# Editing a minibinder against UDP-N-acetylmuramoyl-L-alanyl-D-glutamate synthetase

The target is UDP-N-acetylmuramoyl-L-alanyl-D-glutamate synthetase from a Clostridiaceae bacterium.

Target sequence: MDEELIFSDEENESYEKKPGEDIPAENYRDVDIVEEIRELNNVKYYFDLSGNIPENTIKALKTFKRRILLITGGDDENRSYDSLGNILAAKVKHLILIGQTSGLIEMSLMRKLVGKNQGIDIRITHCNTLKQAVDCAFLSAKPGDSVLLSPASNSVSELYNDLKDIYIRYVDAL

Starting binder sequence: MSKKDKRFRKRLIREYEKLLKELEEKAEKLKKKGNSDEDKEQLEVVEYWIKKVKERLKELKSQ

Predicted structure:
Amino acid sequence: MDEELIFSDEENESYEKKPGEDIPAENYRDVDIVEEIRELNNVKYYFDLSGNIPENTIKALKTFKRRILLITGGDDENRSYDSLGNILAAKVKHLILIGQTSGLIEMSLMRKLVGKNQGIDIRITHCNTLKQAVDCAFLSAKPGDSVLLSPASNSVSELYNDLKDIYIRYVDAL
Amino acid sequence: MSKKDKRFRKRLIREYEKLLKELEEKAEKLKKKGNSDEDKEQLEVVEYWIKKVKERLKELKSQ
């Protein structure tokens, strides 16, 4: 006999509140995924802390509420970048492409625009170097914009932390 | 240019050509049915992308 009316809404909350503690959602969201490097002319420049694969670039793009300028691309030609298309269409207003995978990333976006009949006005620029891409983002951004570096590809021959330091230097030089 | 780079470039050309055909088909459909301002705006966007893909193909084929 188990005639208890069980409202089995076992909401699987993935976090546990400790007694007497309030944990604001903001403290556990975006700061663990992207890092703000600089604010200049009311434009914020971010670095993706783990942006060397498409899945992590998608995660980083989801942290932004408005469409942004994205610097992306890398060297891993042997994987698909088609998973990026939807999030690029939703979150990017200026796609700034570098590296060997730039064509593959661009095609992932263009295929979504063909298939959805959406007139998304996304600017696409190809740059030869990260410095050129940072300069391009600076010239394109308007007050209130965000700029993100997230390669979506395995890095060039350098360590990912070295990429972060190089990005910081270029952003500081603006 | 290495054999790997040449093979990758040929793959890119094939994929861009497939995309171009799809874009051109979409543009033709919009021309036949589009009378709304929304349809005209979509056609302008699609024609812009067609131009960009043609430019990319020209660059890739000239390497």

All structures here, and the effect of every edit, come from computational prediction rather than measurement.

## The binder's first helix

Would p.Glu15Asp make a stronger or a weaker candidate for binding the target? Weaker, the prediction suggests. Binder Glu15 rests against target Met107 and forms a salt bridge with target Arg111, whereas the Asp variant cannot be placed reliably. Asp keeps the charge but is one carbon shorter, so reach may matter here. The starting sequence remains the working design.

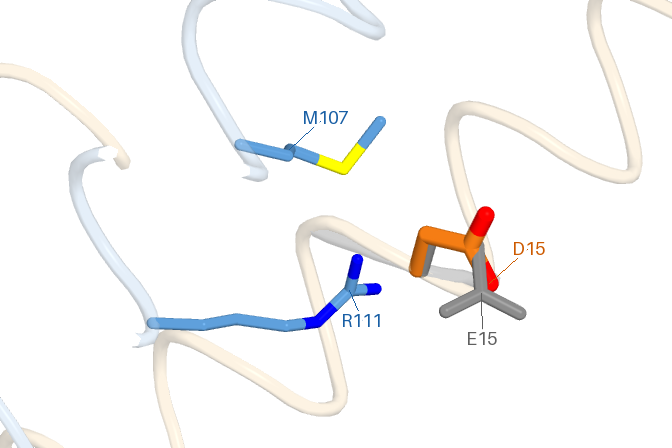
The p.Glu15Asp variant is laid onto the earlier pose, with the old side chain gray, the new one orange, and target Met107 and Arg111 blue. These views use one predicted model apiece and draw its polar contacts as dashes; some don't hold up in repeat predictions, and the text doesn't count them.

Is the p.Phe8Tyr candidate a stronger binder? No, it is predicted to be weaker. Binder Phe8 lies against target Glu77 and Leu104, and with Tyr no dependable binding arrangement emerges. The added hydroxyl may be hard to accommodate in this partly nonpolar spot.

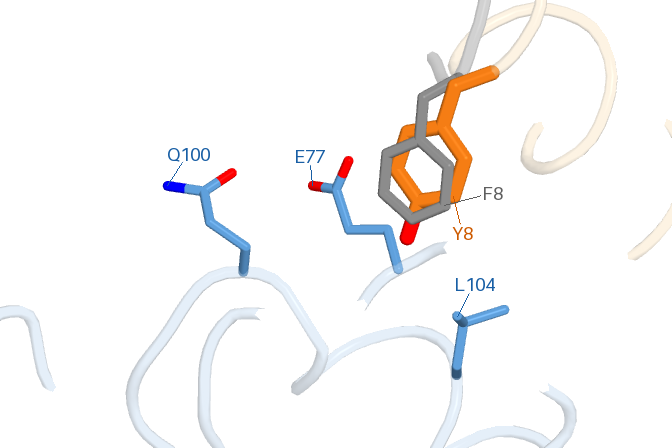
The p.Phe8Tyr edit is shown with target Glu77, Gln100 and Leu104.

## The second helix and the edges of the interface

Would p.Gln42His hurt the binder's grip on the target? No, predicted binding holds steady. Binder Gln42 touches target Asn117 and hydrogen bonds to its backbone. His keeps the contact without the bond, which suggests that this bond contributes little. The edit is not kept.

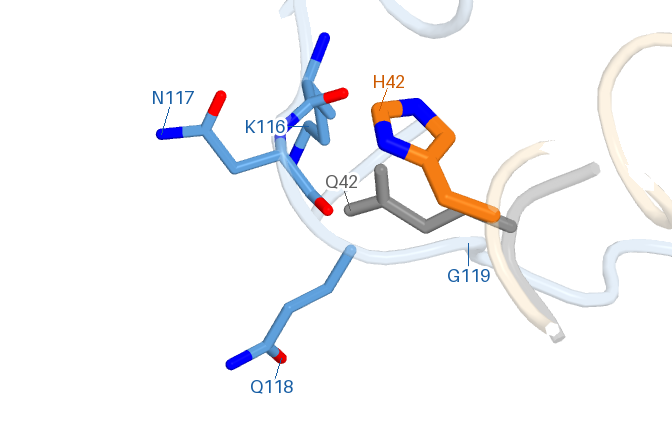
The p.Gln42His edit appears beside target Lys116, Asn117, Gln118 and Gly119.

Would p.Trp49Tyr strengthen or weaken binding? Strengthen it, according to the prediction. Binder Trp49 sits against target Met110, Leu113 and Ile124. The smaller Tyr ring keeps Met110 and Leu113 but trades Ile124 for Val114, and the binder shifts.

Binder Leu19 now reaches target Met107, and binder Glu22 takes over from Glu15 in the salt bridge with target Arg111. Binder Lys26 loses its hydrogen bond to the backbone of target Val114, and binder Val53 leaves target Met110. The smaller ring may let both helices settle better against this hydrophobic patch. This candidate becomes the working design.

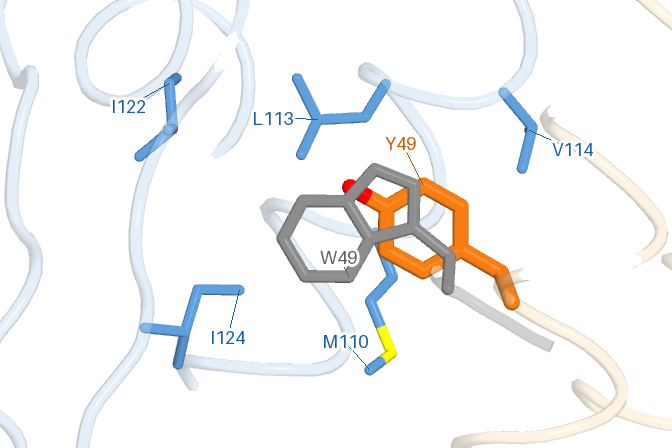
The p.Trp49Tyr edit is shown among target Met110, Leu113, Val114, Ile122 and Ile124.

Does p.Asp5Glu give a stronger binder? No, it is expected to bind about as well. Binder Asp5, near the start of the first helix, only grazes target Gln100, and the longer Glu does no more. Asp5 stays.

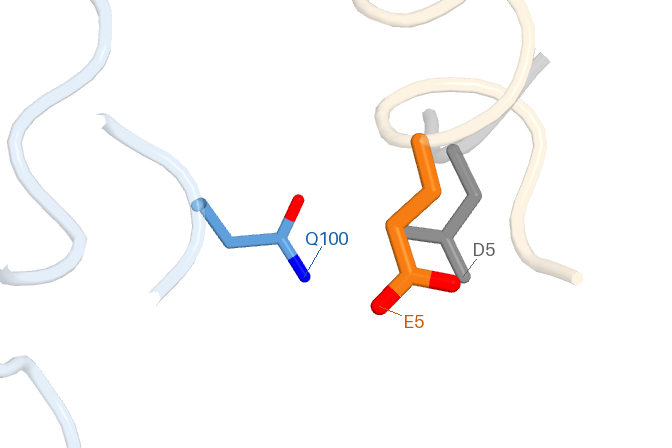
The p.Asp5Glu edit is drawn with target Gln100.

Would p.Gln42His hurt the grip now that the binder carries Tyr49? No, computed binding is again about level. In the working design, binder Gln42 hydrogen bonds to the backbone of target Val114, while His leans on target Gln118 instead. The pose shifts, binder Tyr49 moves from target Val114 toward Ile122 and Ile124, and target Arg111 switches from binder Glu22 back to Glu15. These exchanges appear to cancel, and Gln42 stays.

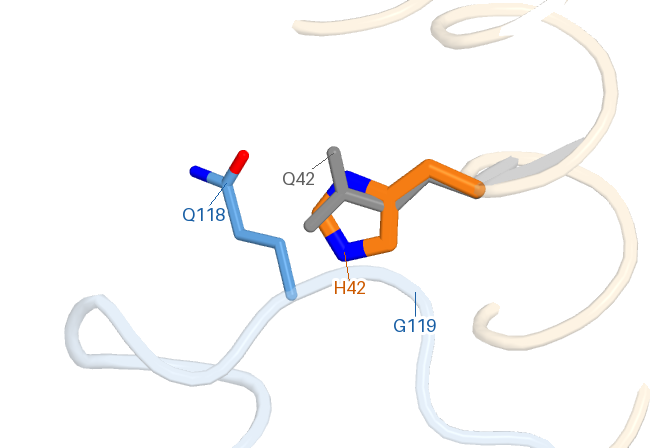
The p.Gln42His edit is shown near target Gln118 and Gly119, with the old binder laid onto the new pose.

## The center of the interface

Would p.Tyr16Leu be a stronger or a weaker candidate? Far weaker, in the prediction. Binder Tyr16 covers target Gly103 and Met107 and hydrogen bonds to target Glu106. With Leu, the binder has no trustworthy placement. Glycine leaves room on a helix surface for a broad ring, and Leu probably fills that room poorly, besides having no hydroxyl to offer Glu106.

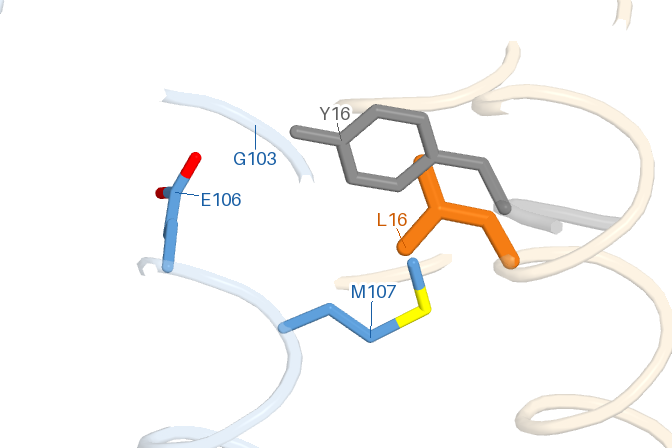
The p.Tyr16Leu edit appears with target Gly103, Glu106 and Met107.

Is p.Leu12Met + p.Tyr16Gly a stronger binder? No, its predicted binding is much weaker. Binder Leu12 contacts target Leu104, beside the site Tyr16 occupies, but the edited binder's position is uncertain. Gly removes the ring and tends to destabilize helices, which makes it a plausible cause, although the paired edits cannot be separated. The working design keeps Leu12 and Tyr16.

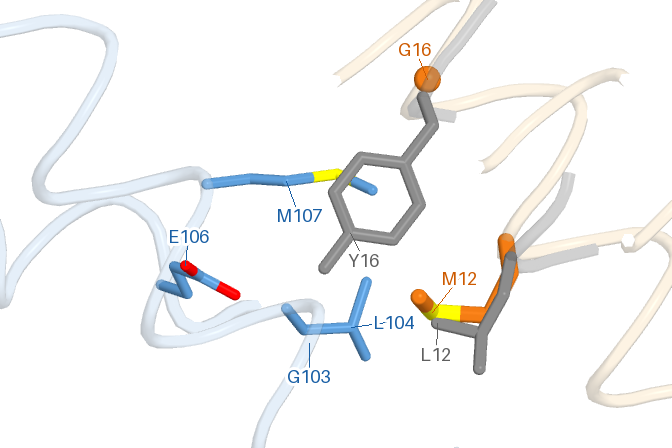
The edits p.Leu12Met + p.Tyr16Gly are shown with target Gly103, Leu104, Glu106 and Met107.

## The target's flanking loops

Would p.Glu41Ala loosen the binder's hold? No, modelled binding stays about the same. Binder Glu41 only brushes target Gln118, and Ala has no consistent partner. The pose shifts and contacts are traded elsewhere, but this peripheral side chain seems dispensable. The edit is not carried forward.

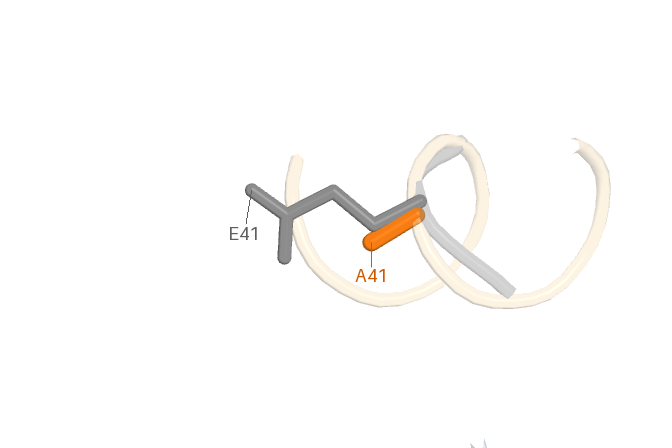
The p.Glu41Ala edit is shown with the old binder laid onto the new pose and no target residue close enough to draw.

Would p.Phe8Met make binding stronger or weaker? Stronger, the calculation suggests. Binder Met8 touches target Glu77, Gln100 and Leu104, just as Phe8 does in the working design, but its neighbors gain contacts. Binder Lys4 hydrogen bonds to the backbone of target Asp75, binder Asp5 hydrogen bonds to target Gln100, and binder Arg7 forms a salt bridge with target Glu77. A flexible chain may let this end of the helix fit the loops better than a rigid ring does. Met8 joins the working design.

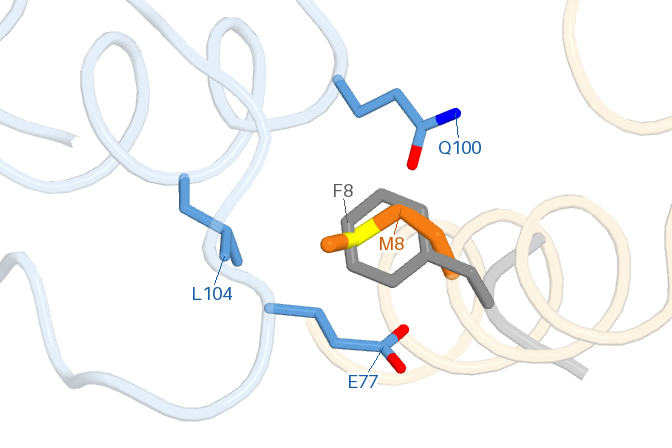
The p.Phe8Met edit is drawn beside target Glu77, Gln100 and Leu104.

Does the p.Met8Tyr candidate bind more strongly? No, it is predicted to bind more weakly. Of Met8's target partners, Tyr retains only Leu104, and the hydrogen bonds from binder Lys4 and Asp5 disappear. A bulky ring may hold the helix away from the loops, so Met8 stays.

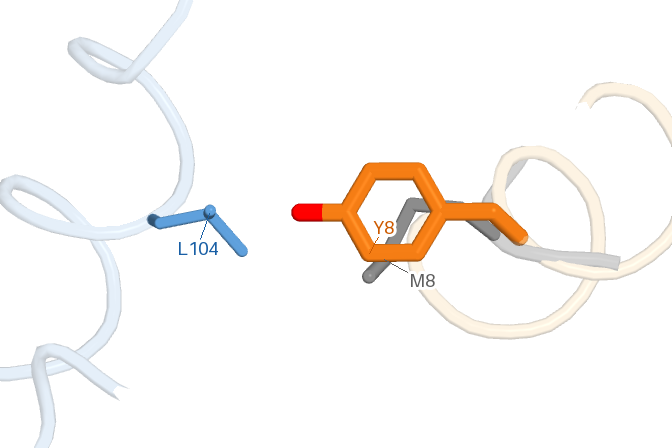
The p.Met8Tyr edit is shown with target Leu104, with the old binder laid onto the new pose.

Would p.Lys4Ala hurt the grip? No, binding is expected to hold steady. Binder Lys4 bonds to the backbone of target Asp75 and lies along target Glu77, while Ala merely skims Glu77. These contacts at the helix tip seem to add little. The working design is unchanged.

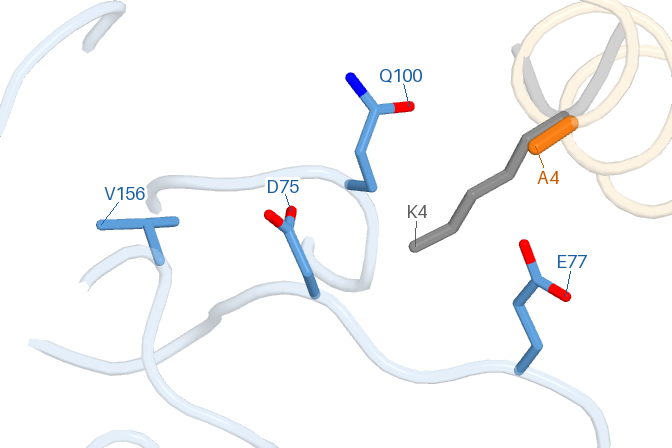
The p.Lys4Ala edit appears with target Asp75, Glu77, Gln100 and Val156.

Would p.Tyr48Lys be a stronger or a weaker candidate? Weaker, as modelled. Binder Tyr48 has no lasting target contact, whereas Lys forms a salt bridge with target Asp121. Binder Glu15 also regains target Arg111, but binder Lys4, Asp5 and Arg7 lose their polar links to the target loops. A new attraction at one edge may compromise the fit at the other. Tyr48 stays.

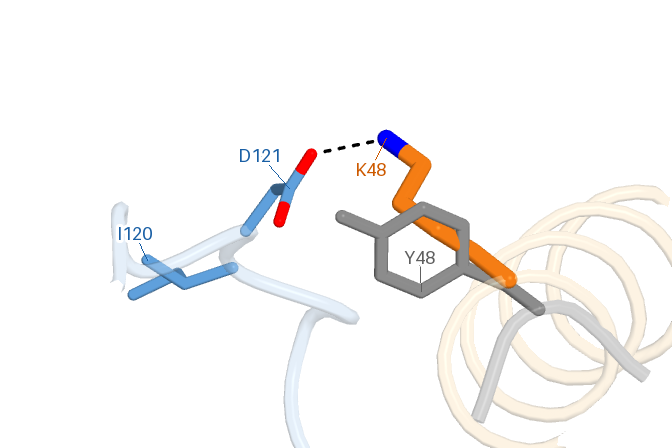
The p.Tyr48Lys edit is shown beside target Ile120 and Asp121.

Is p.Asp5Gln a stronger binder? No, its predicted binding is about equal. The hydrogen bond from binder Asp5 to target Gln100 gives way to a glancing contact, suggesting that neither that bond nor the charge is essential. The edit is set aside.

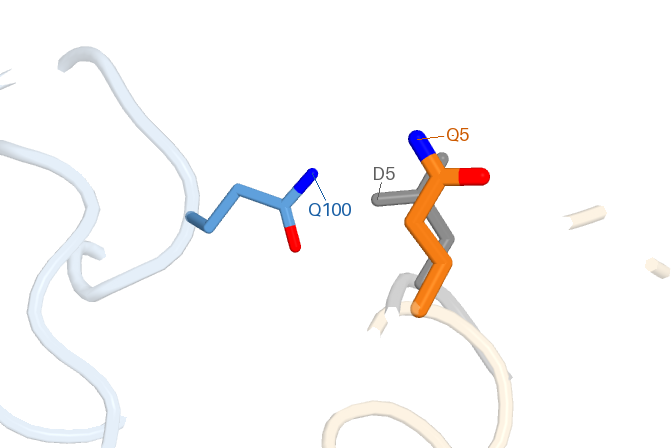
The p.Asp5Gln edit is drawn next to target Gln100.

## Along the target helix

Would p.Leu12Asn hurt the binder's grip? No, it is predicted to improve it. Binder Leu12 rests on target Gly103 and Leu104, while Asn hydrogen bonds to the backbone of both and of target Gln100. Binder Met8 moves from target Leu104 to Thr101, binder Lys4 settles against target Asp75, and binder Arg56 meets target His126. Backbone groups are often exposed where a helix begins, so a compact polar residue may suit this spot better than Leu. Asn12 enters the working design.

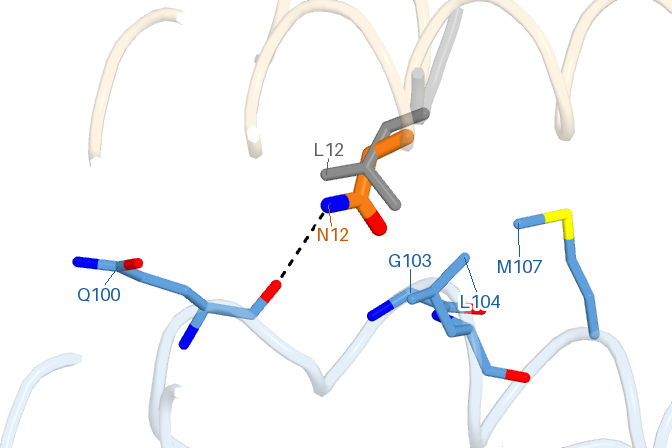
The p.Leu12Asn edit is shown with target Gln100, Gly103, Leu104 and Met107.

Would p.Met8Phe strengthen or weaken binding in this setting? Weaken it greatly, the prediction says. Phe keeps target Glu77 and Gln100 but loses Thr101. Binder Lys4 also leaves target Glu77, and binder Asn12 loses its bond to the backbone of target Leu104. A ring again seems to fit less well than Met, though these modest changes do not fully explain so large a drop. Met8 stays.

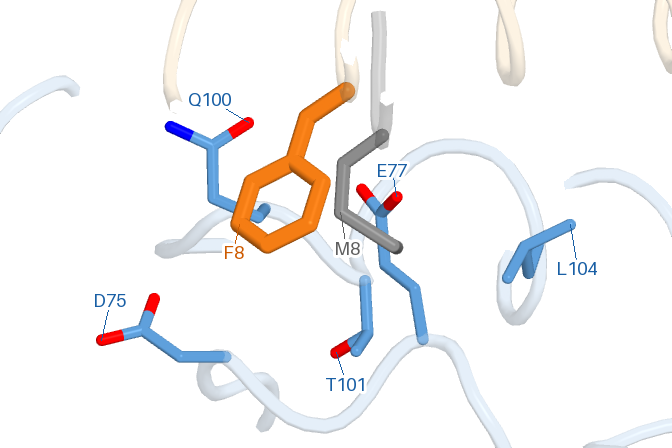
The p.Met8Phe edit appears among target Asp75, Glu77, Gln100, Thr101 and Leu104.

Does p.Asn12Thr give a stronger binder? No, it is computed to bind about as well. Thr lacks Asn's bonds to the target backbone and only lightly contacts target Gln100, Gly103, Leu104 and Met107. Binder Arg56 also loses target His126. Asn's advantage over Leu may therefore owe more to small size and polarity than to particular hydrogen bonds. Asn12 is retained.

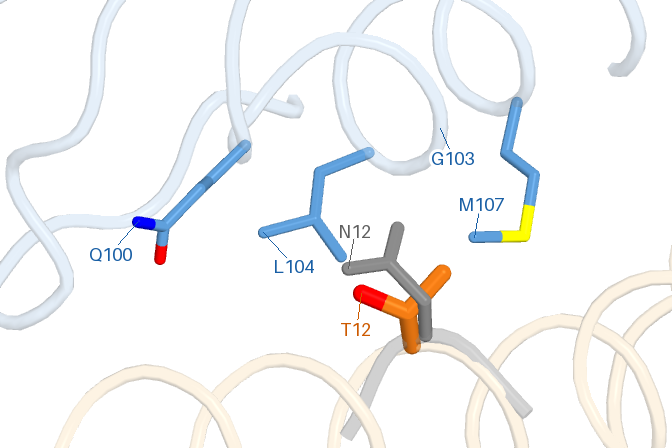
The p.Asn12Thr edit is drawn with target Gln100, Gly103, Leu104 and Met107.

Would p.Gln42His + p.Lys52Val weaken the binder's hold? No, the pair is predicted to strengthen it. Binder Gln42 by now only skirts target Val114 and Gln118, whereas His hydrogen bonds to Gln118 and to the Val114 backbone. Binder Lys52 hardly meets target Met110, while Val nestles against it, a natural match of nonpolar side chains. Binder Arg56 also gains a salt bridge with target Glu106 and a hydrogen bond to target His126.

His42 alone makes little difference in earlier designs, but neither edit is tested alone in this one, so the credit belongs to the pair. Both are kept.

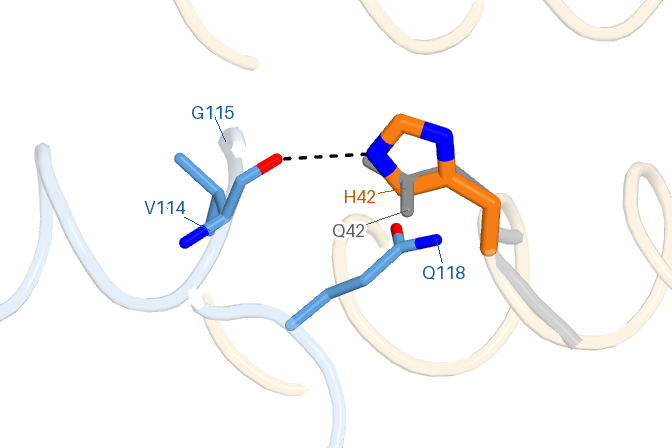
The p.Gln42His edit is shown with target Val114, Gly115 and Gln118.

## The whole interface

The best design carries p.Phe8Met + p.Leu12Asn + p.Gln42His + p.Trp49Tyr + p.Lys52Val. It is predicted to bind far better than the starting design, and its interface is modelled with confidence.

Final binder sequence: MSKKDKRMRKRNIREYEKLLKELEEKAEKLKKKGNSDEDKEHLEVVEYYIKVVKERLKELKSQ

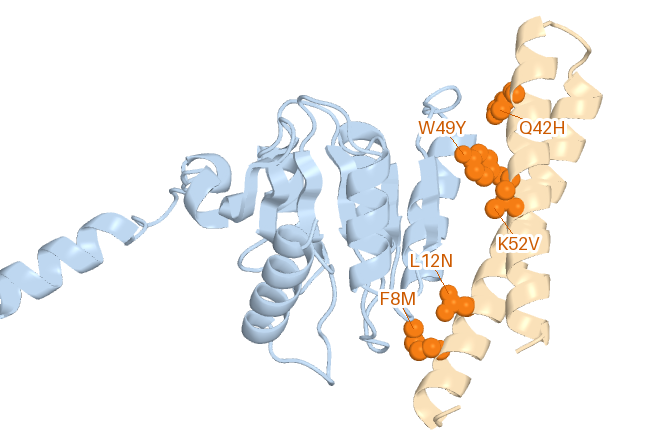
The final complex is shown with the target pale blue, the binder pale orange, and side chains that differ from the start as orange spheres.

The predictions favor a binder that covers the nonpolar face of the target helix from Gly103 to Val114. At the center, they favor Tyr at binder position 16, with its ring over target Gly103 and Met107 and its hydroxyl at target Glu106. Binder Leu19, Leu23 and Val53 extend the nonpolar surface, though none is tested by an edit, and Tyr is preferred to Trp at position 49. Binder His42 and Val52 are favored together, facing target Gln118 and Met110 respectively.

On the binder's first helix, the predictions favor flexible Met at position 8, a small polar residue such as Asn or Thr at 12, and the longer Glu over Asp at 15. Binder Arg7, Glu22 and Arg56 supply surrounding salt bridges, while positions 4, 5 and 41 tolerate the edits tried.

The changes to avoid in the binder, on these predictions, are Phe or Tyr at position 8, shortening Glu15, removing the Tyr16 ring and placing Lys at 48. An added hydrogen bond or salt bridge does not ensure better predicted binding, so each edit is best judged by how the whole interface responds.